Biochemist: The target is the yeast single-strand telomeric DNA-binding protein GBP2, with this sequence: GSHIDETAAKFTEGVNPGGDRNCFIYCSNLPFSTARSDLFDLFGPIGKINNAELKPQENGQPTGVAVVEYENLVDADFCIQKLNNYNYGGCSLQISYARRD

The starting nanobody, numbered sequentially along its chain, is: QVQLQESGGGLVQAGGSLRLSCAASGSGLIISYMGWYRQAPGKEREFVAGISIRGSTDYADSVKGRFTISRDNDTVYLQMNSLKPEDTAVYYCAAIPLGYSRSGSRNRYWGQGTQVTVSS

Co-folded model of the target and the binder:
């Protein structure tokens, strides 16, 4: 995966929670220690991932936000069903379909 | 945190069958991967079979075609057919919560084991 903040910024820019059903997942309330590789351990067992990125730091602070693109729509459905409110690293994840504003 | 309870072990004659089961319970963790390992006296614990939350399976070469792993939510089953004396071992259930790496044994939970004995 890319470690360039600009790549992650482009993928996550303008992306918000609470979208209509689609292949993009918005996840918030991730532990601040979460690395990009952890996203694949967390979301990968659910289904095939086309891309996953952490929203870059704001004011030196991790955002706790990730955007995940599944290849198949049914896997995005399953992700929300399984992972919304899942306790991960002491944090209750908030997962919904992503929307772009 | 996660507790694993194995059942279904016992004594069976060579060529026979047994079905093991393992139920995971506890702290609300979602189990991404469940599997079976075994340890015969004087030998190291070895992988037998595993299954992911989406149903993808993997088997040790020594059991392919004879053993079938299956899963229903947080309960895993191992159907063992055409059993051989070399299958005699304590069988351990293992579970990896969602978000944990599958590499290494530190990040998984283990059951206490169930004895399988195959007589000739």
């Amino acid at each position: 995966g890319s470690h360039i903040d600009e790549t992650a910024a482009k993928f996550t820019e303008g992306v918000n929670p609470g979208g209509d059903r689609n292949c993009f997942i918005y996840c918030s309330n991730l532990p601040f220690s979460t690395a990009r590789s952890d996203l694949f351990d967390l979301f990968g067992p659910i289904g095939k991932i086309n891309n996953a990125e952490l929203k870059p730091q704001e004011n030196g602070q991790p955002t706790g936000v990730a955007v995940v693109e599944y290849e198949n729509l049914v896997d995005a459905d399953f992700c929300i069903q399984k992972l919304n409110n899942y306790n991960y690293g002491g944090c209750s994840l908030q997962i919904s379909y992503a929307r772009r504003d | 945190q996660v507790q694993l309870q194995e059942s279904g072990g016992g004594l069976v004659q060579a060529g026979g069958s047994l079905r093991l089961s393992c139920a995971a319970s506890g702290s609300g963790l979602i189990i991404s991967y469940m599997g079976w390992y075994r340890q015969a006296p004087g030998k190291e614990r070895e992988f037998v079979a595993g299954i992911s939350i989406r149903g993808s399976t993997d088997y040790a070469d020594s059991v392919k075609g004879r053993f079938t792993i299956s899963r229903d939510n947080d309960t895993v089953y191992l159907q063992m057919n055409s059993l051989k004396p070399e299958d005699t071992a304590v069988y351990y259930c293992a579970a990896i919560p969602l978000g944990y790496s599958r590499s290494g044994s530190r990040n998984r939970y283990w059951g206490q084991g169930t004895q399988v004995t195959v007589s000739s």

How does it sit?

Structural biologist: In CDR1, I30 rests against the target's K82 and Y86, and S32 against P45. In CDR2, I53 contacts P45, F78 and K82, while R54 reaches I46, F78 and D75. L98 in CDR3 lies against L42, P45, L83 and Y86, with a backbone hydrogen bond to Y86. Every structure and effect here comes from computed predictions, not measurements.

Biochemist: What happens when the binder gets I30L, G99Y and Y100V together?

Structural biologist: I30 leans on K82 and Y86, G99 grazes D41, L42 and Y88, and Y100 just brushes D41. The modelled interaction gets much weaker. No reliable pose emerges, so contacts cannot explain the loss or single out a mutation.

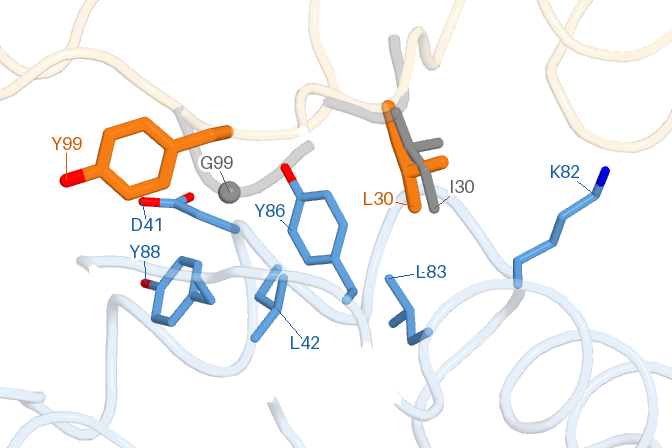
I30L and G99Y near target D41, L42, K82 and Y86, with old side chains gray, new ones orange and target residues blue. Throughout, dashed lines are the polar contacts of just the one model drawn; the discussion ignores those that don't recur across predictions.

Biochemist: And S32L alone?

Structural biologist: The serine sits against target P45. Replacing it is predicted to diminish binding, and the pose is uncertain. A branched, greasy side chain may suit this spot poorly, but that is a guess.

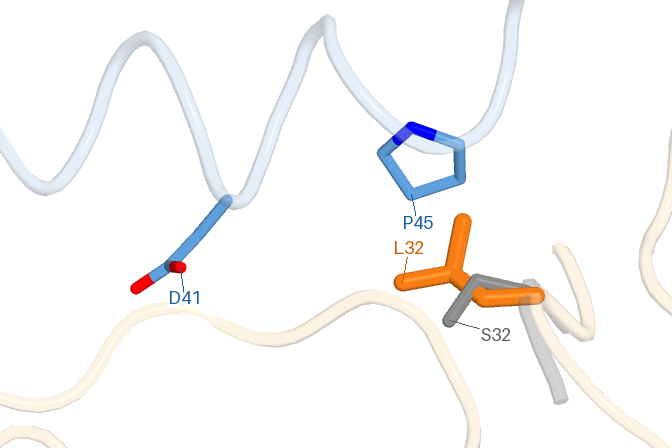
S32L with target D41 and P45.

Biochemist: How about I30E, R54I and G99P?

Structural biologist: Besides the I30 and G99 contacts, this involves R54, which packs against I46 and F78, hydrogen-bonds to the I46 backbone and forms a salt bridge with D75. The predicted effect is strongly negative, with no dependable pose. Charge at a packing position or a stiffened CDR3 could each contribute.

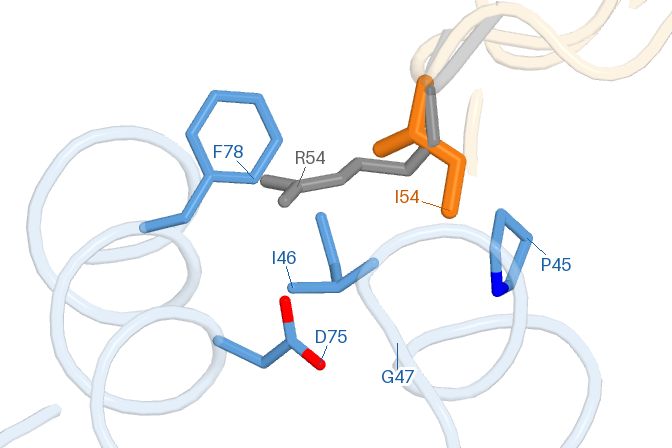
R54I, laid onto the earlier design's pose, with target I46, D75 and F78.

Biochemist: What does S101G do?

Structural biologist: S101 only skims target D41, and the mutation is predicted to be tolerated, with no real change. The glycine makes no lasting contact, while the binder's R102 gains a salt bridge to D41, perhaps offsetting any loss. The starting design remains the baseline.

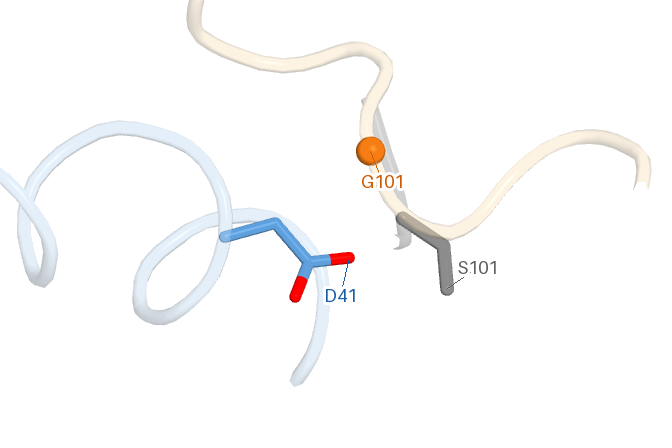
S101G with target D41.

Biochemist: Take I53P, L98V and G99N.

Structural biologist: I53 covers P45, F78 and K82, L98 covers L42, P45, L83 and Y86, and G99 lies at the edge of contact. This mutant is expected to reduce affinity sharply. There is no trustworthy pose, though shortening both hydrophobic anchors plausibly costs packing.

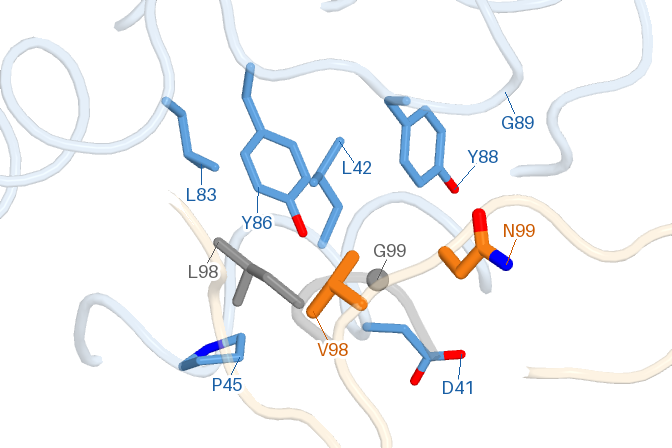
L98V and G99N among target L42, P45, L83, Y86 and Y88.

Biochemist: What about I30L, S32K and Y33F, all in CDR1?

Structural biologist: I30 touches K82 and Y86, S32 touches P45, and Y33 has no stable partner. The combination is predicted to boost binding and becomes the baseline. L30 keeps the packing and adds a backbone hydrogen bond to Y86, K32 stays on P45, and F33 has no steady contact. The pose shifts: the binder's L98 leaves L83, while Y100 now meets P31 and Y88 and hydrogen-bonds to S33. That new seating may explain the gain, but no single mutation can take the credit.

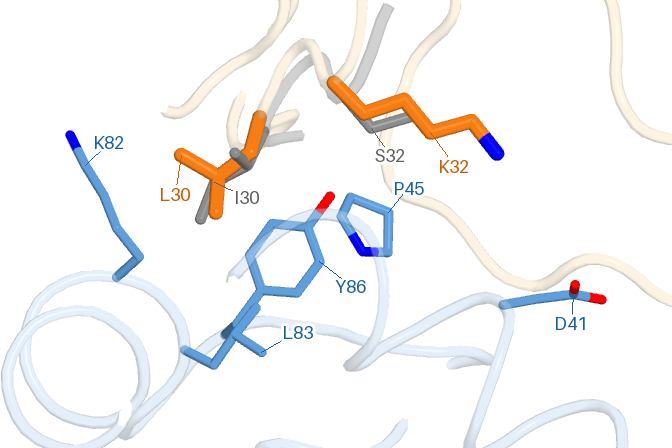
I30L and S32K with target D41, P45, K82 and Y86.

Biochemist: From there, what does Y100S do?

Structural biologist: The tyrosine packs against target P31, Y88 and G89 and hydrogen-bonds to S33. The modelled interaction stays about as strong, and the baseline stands. S100 bonds to D41 through its backbone, the binder's K32 forms a salt bridge with D41, L98 regains L83, and R102 settles on Y88. These rearrangements seem to compensate for the missing ring.

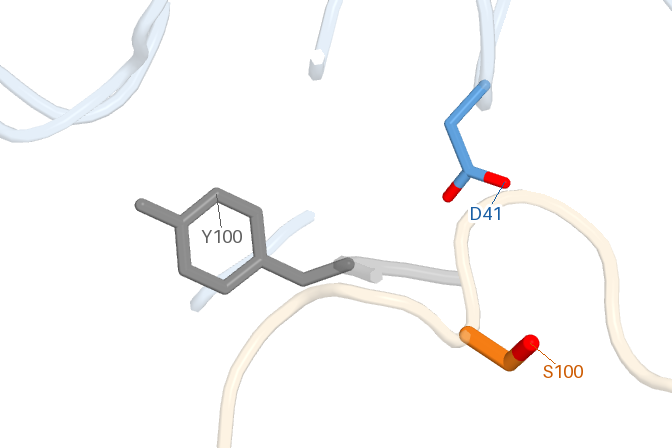
Y100S with target D41, the old binder laid onto the new pose.

Biochemist: And R54G?

Structural biologist: In the baseline, R54 lies on I46 and F78 and pairs with D75. Removing its side chain is predicted to be advantageous, so G54 is carried forward. Its backbone hydrogen-bonds to the backbone of target P45. The binder's S52 also bonds to that backbone and packs against the proline, and I53 gains I46. Glycine probably lets CDR2 settle closer, which may be worth more than an exposed salt bridge.

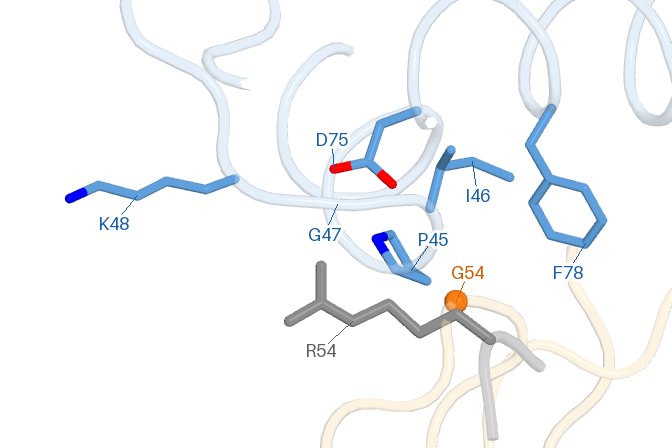
R54G with target P45, I46, D75 and F78.

Biochemist: How do K32E, S52R and L98Y fare together?

Structural biologist: K32 and S52 both touch P45, with S52 bonded to its backbone, and L98 contacts L42 and Y86. The predicted effect is negative. E32 and R52 still touch P45, and Y98 adds P45, L83 and a hydrogen bond to the L42 backbone. However, the bond from position 52 disappears, as do those from L30 to Y86 and from Y100 to the S33 backbone. Those losses, or a negative charge near target D41, may outweigh the extra packing.

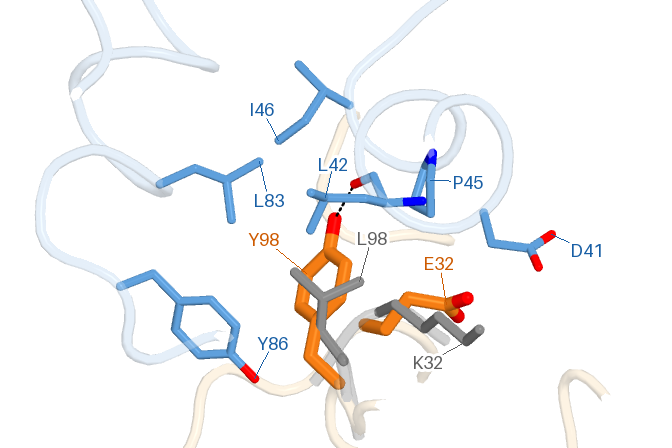
L98Y and K32E with target D41, L42, P45, L83 and Y86.

Biochemist: What about G99S alone?

Structural biologist: G99 makes only glancing contact with target Y88. The mutation is expected to enhance affinity and joins the baseline. Serine hardly touches Y88 either, but the binder's L98 now packs against it, and R102 replaces Y100 in bonding to the S33 backbone. The benefit looks indirect, perhaps from a less flexible CDR3.

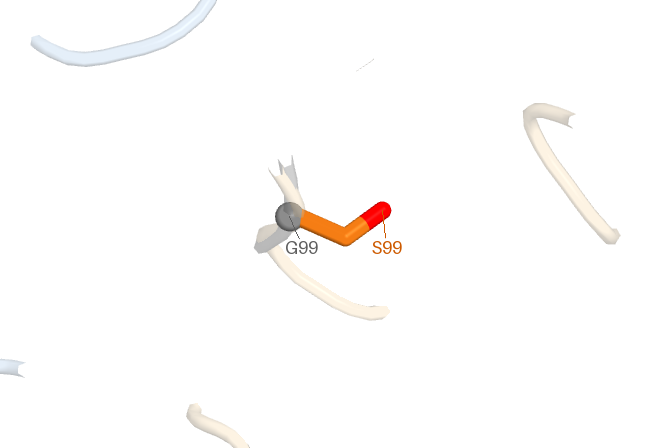
G99S, with no target residue close enough to be drawn.

Biochemist: And L30M?

Structural biologist: L30 rests on K82 and Y86, with its backbone bonded to Y86. The modelled interaction gets weaker. Methionine keeps all that and even reaches L83, while L98 loses Y88 and Y100 regains the S33 backbone. The contacts offer no clear explanation, though a more flexible side chain may cost more to hold still.

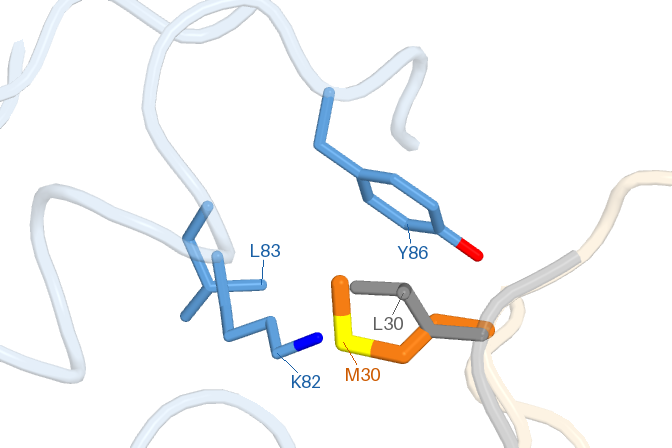
L30M with target K82, L83 and Y86.

Biochemist: Consider S52T, G54S and N107D.

Structural biologist: S52 and G54 both hydrogen-bond to the target's P45 backbone, and N107 has no steady contact. The set is predicted to be very damaging. T52 scarcely reaches P45, and D107 finds no partner. S54 bonds to the P45 backbone and touches I46 and F78, but I53 loses I46 and K82, and L98 loses Y88. Added bulk on either side of I53 may unseat it, though the mutations cannot be separated.

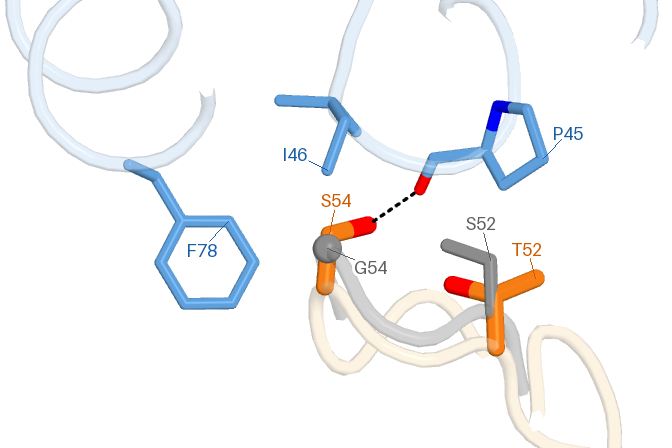
G54S and S52T with target P45, I46 and F78.

Biochemist: What does Y100L do on this baseline?

Structural biologist: Here Y100 lies against P31, Y88 and G89 and hydrogen-bonds to S33 and the T34 backbone. The change is predicted to diminish binding. Leucine preserves the packing but loses the hydrogen bonds, and L98 slips off Y88. Those bonds probably matter when nothing replaces them, whereas the serine mutant, on an earlier baseline, found other polar contacts.

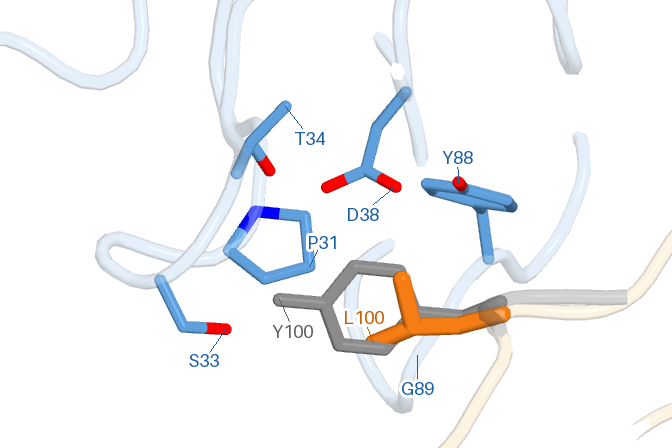
Y100L with target P31, S33, T34, Y88 and G89.

Biochemist: How about S52D, G54A and S101M?

Structural biologist: S52 and G54 hold the P45 backbone, and S101 now hydrogen-bonds to target D38. The modelled interaction gets far weaker. D52 and A54 only brush the target, M101 has no stable contact, and I53 loses I46 and F78. A crowded CDR2 is again plausible, but the lost D38 bond may also count.

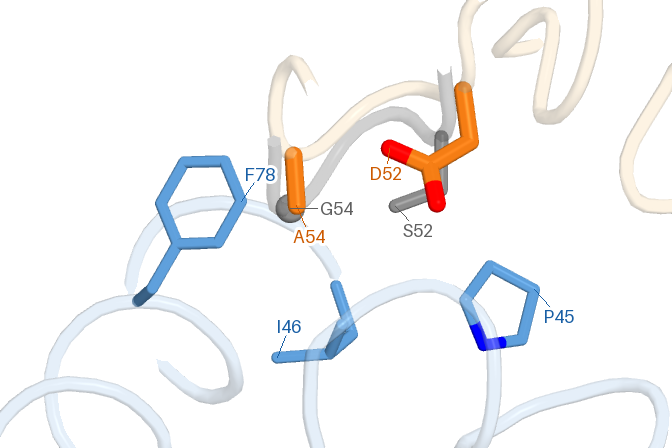
G54A and S52D with target P45, I46 and F78.

Biochemist: And Y100E?

Structural biologist: That replaces the ring on P31, Y88 and G89, with its bonds to S33 and T34. It is expected to reduce affinity greatly. E100 manages just a backbone hydrogen bond with G89. The binder's S99 gains a backbone bond to Y86, but L30 loses its own, and L98 loses Y88. Glutamate sacrifices both the packing and the original bonds, and may be repelled by the target's D38 and D41.

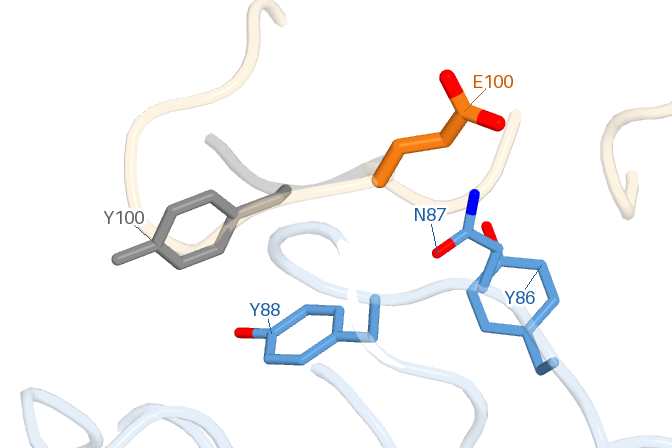
Y100E with target Y86, N87 and Y88, the old binder laid onto the new pose.

Biochemist: What happens with I53L?

Structural biologist: I53 spans P45, I46, F78 and K82. The swap is predicted to be tolerated, with essentially no change, so the baseline keeps isoleucine. Leucine retains only P45 and I46, suggesting that these are the more important partners. L98 loses Y88 here too, so that contact alone is unlikely to explain the other outcomes.

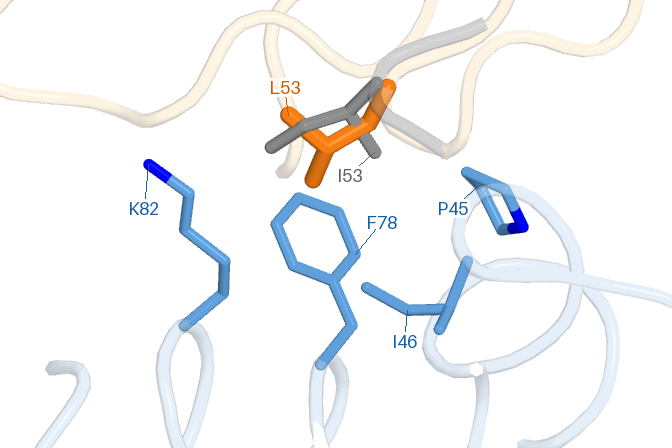
I53L with target P45, I46, F78 and K82.

Biochemist: Which design comes out best overall?

Structural biologist: The one carrying I30L, S32K, Y33F, R54G and G99S. It has a confidently modelled interface and is predicted to bind far more strongly than the start. Its sequence is: QVQLQESGGGLVQAGGSLRLSCAASGSGLLIKFMGWYRQAPGKEREFVAGISIGGSTDYADSVKGRFTISRDNDTVYLQMNSLKPEDTAVYYCAAIPLSYSRSGSRNRYWGQGTQVTVSS

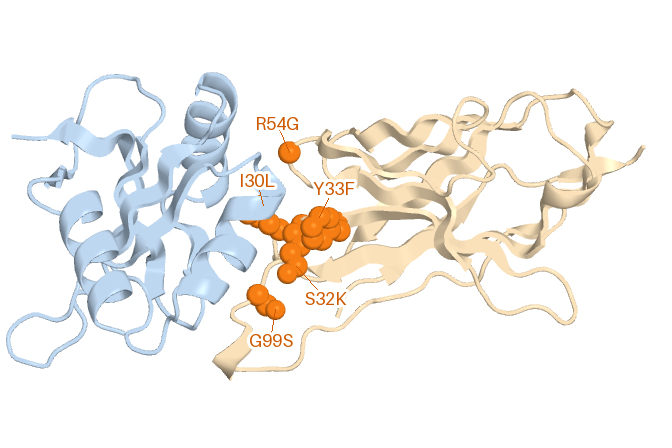
The whole final complex, target pale blue and binder pale orange, with side chains that differ from the start as orange spheres.

Biochemist: So what does this target want from a binder?

Structural biologist: The predictions favor aliphatic side chains on its helical face and the adjoining strand: leucine at binder position 30 against K82 and Y86, isoleucine or leucine at 53 against P45 and I46, and leucine at 98 against L42, Y86 and Y88. Target P45 is a hub, touched by K32 and F33 and hydrogen-bonded through its backbone by S52 and G54, where small residues appear to allow a close approach.

In CDR3 they favor serine over glycine at 99, and tyrosine at 100, which combines packing on P31, Y88 and G89 with bonds to S33 and T34. Polar S101 and positive R102 complement the target's acidic D38.

They disfavor methionine at 30, leucine at 32, and leucine or especially glutamate at 100. Enlarging 52 or 54 from serine and glycine also looks risky, although that evidence comes only from combined mutations.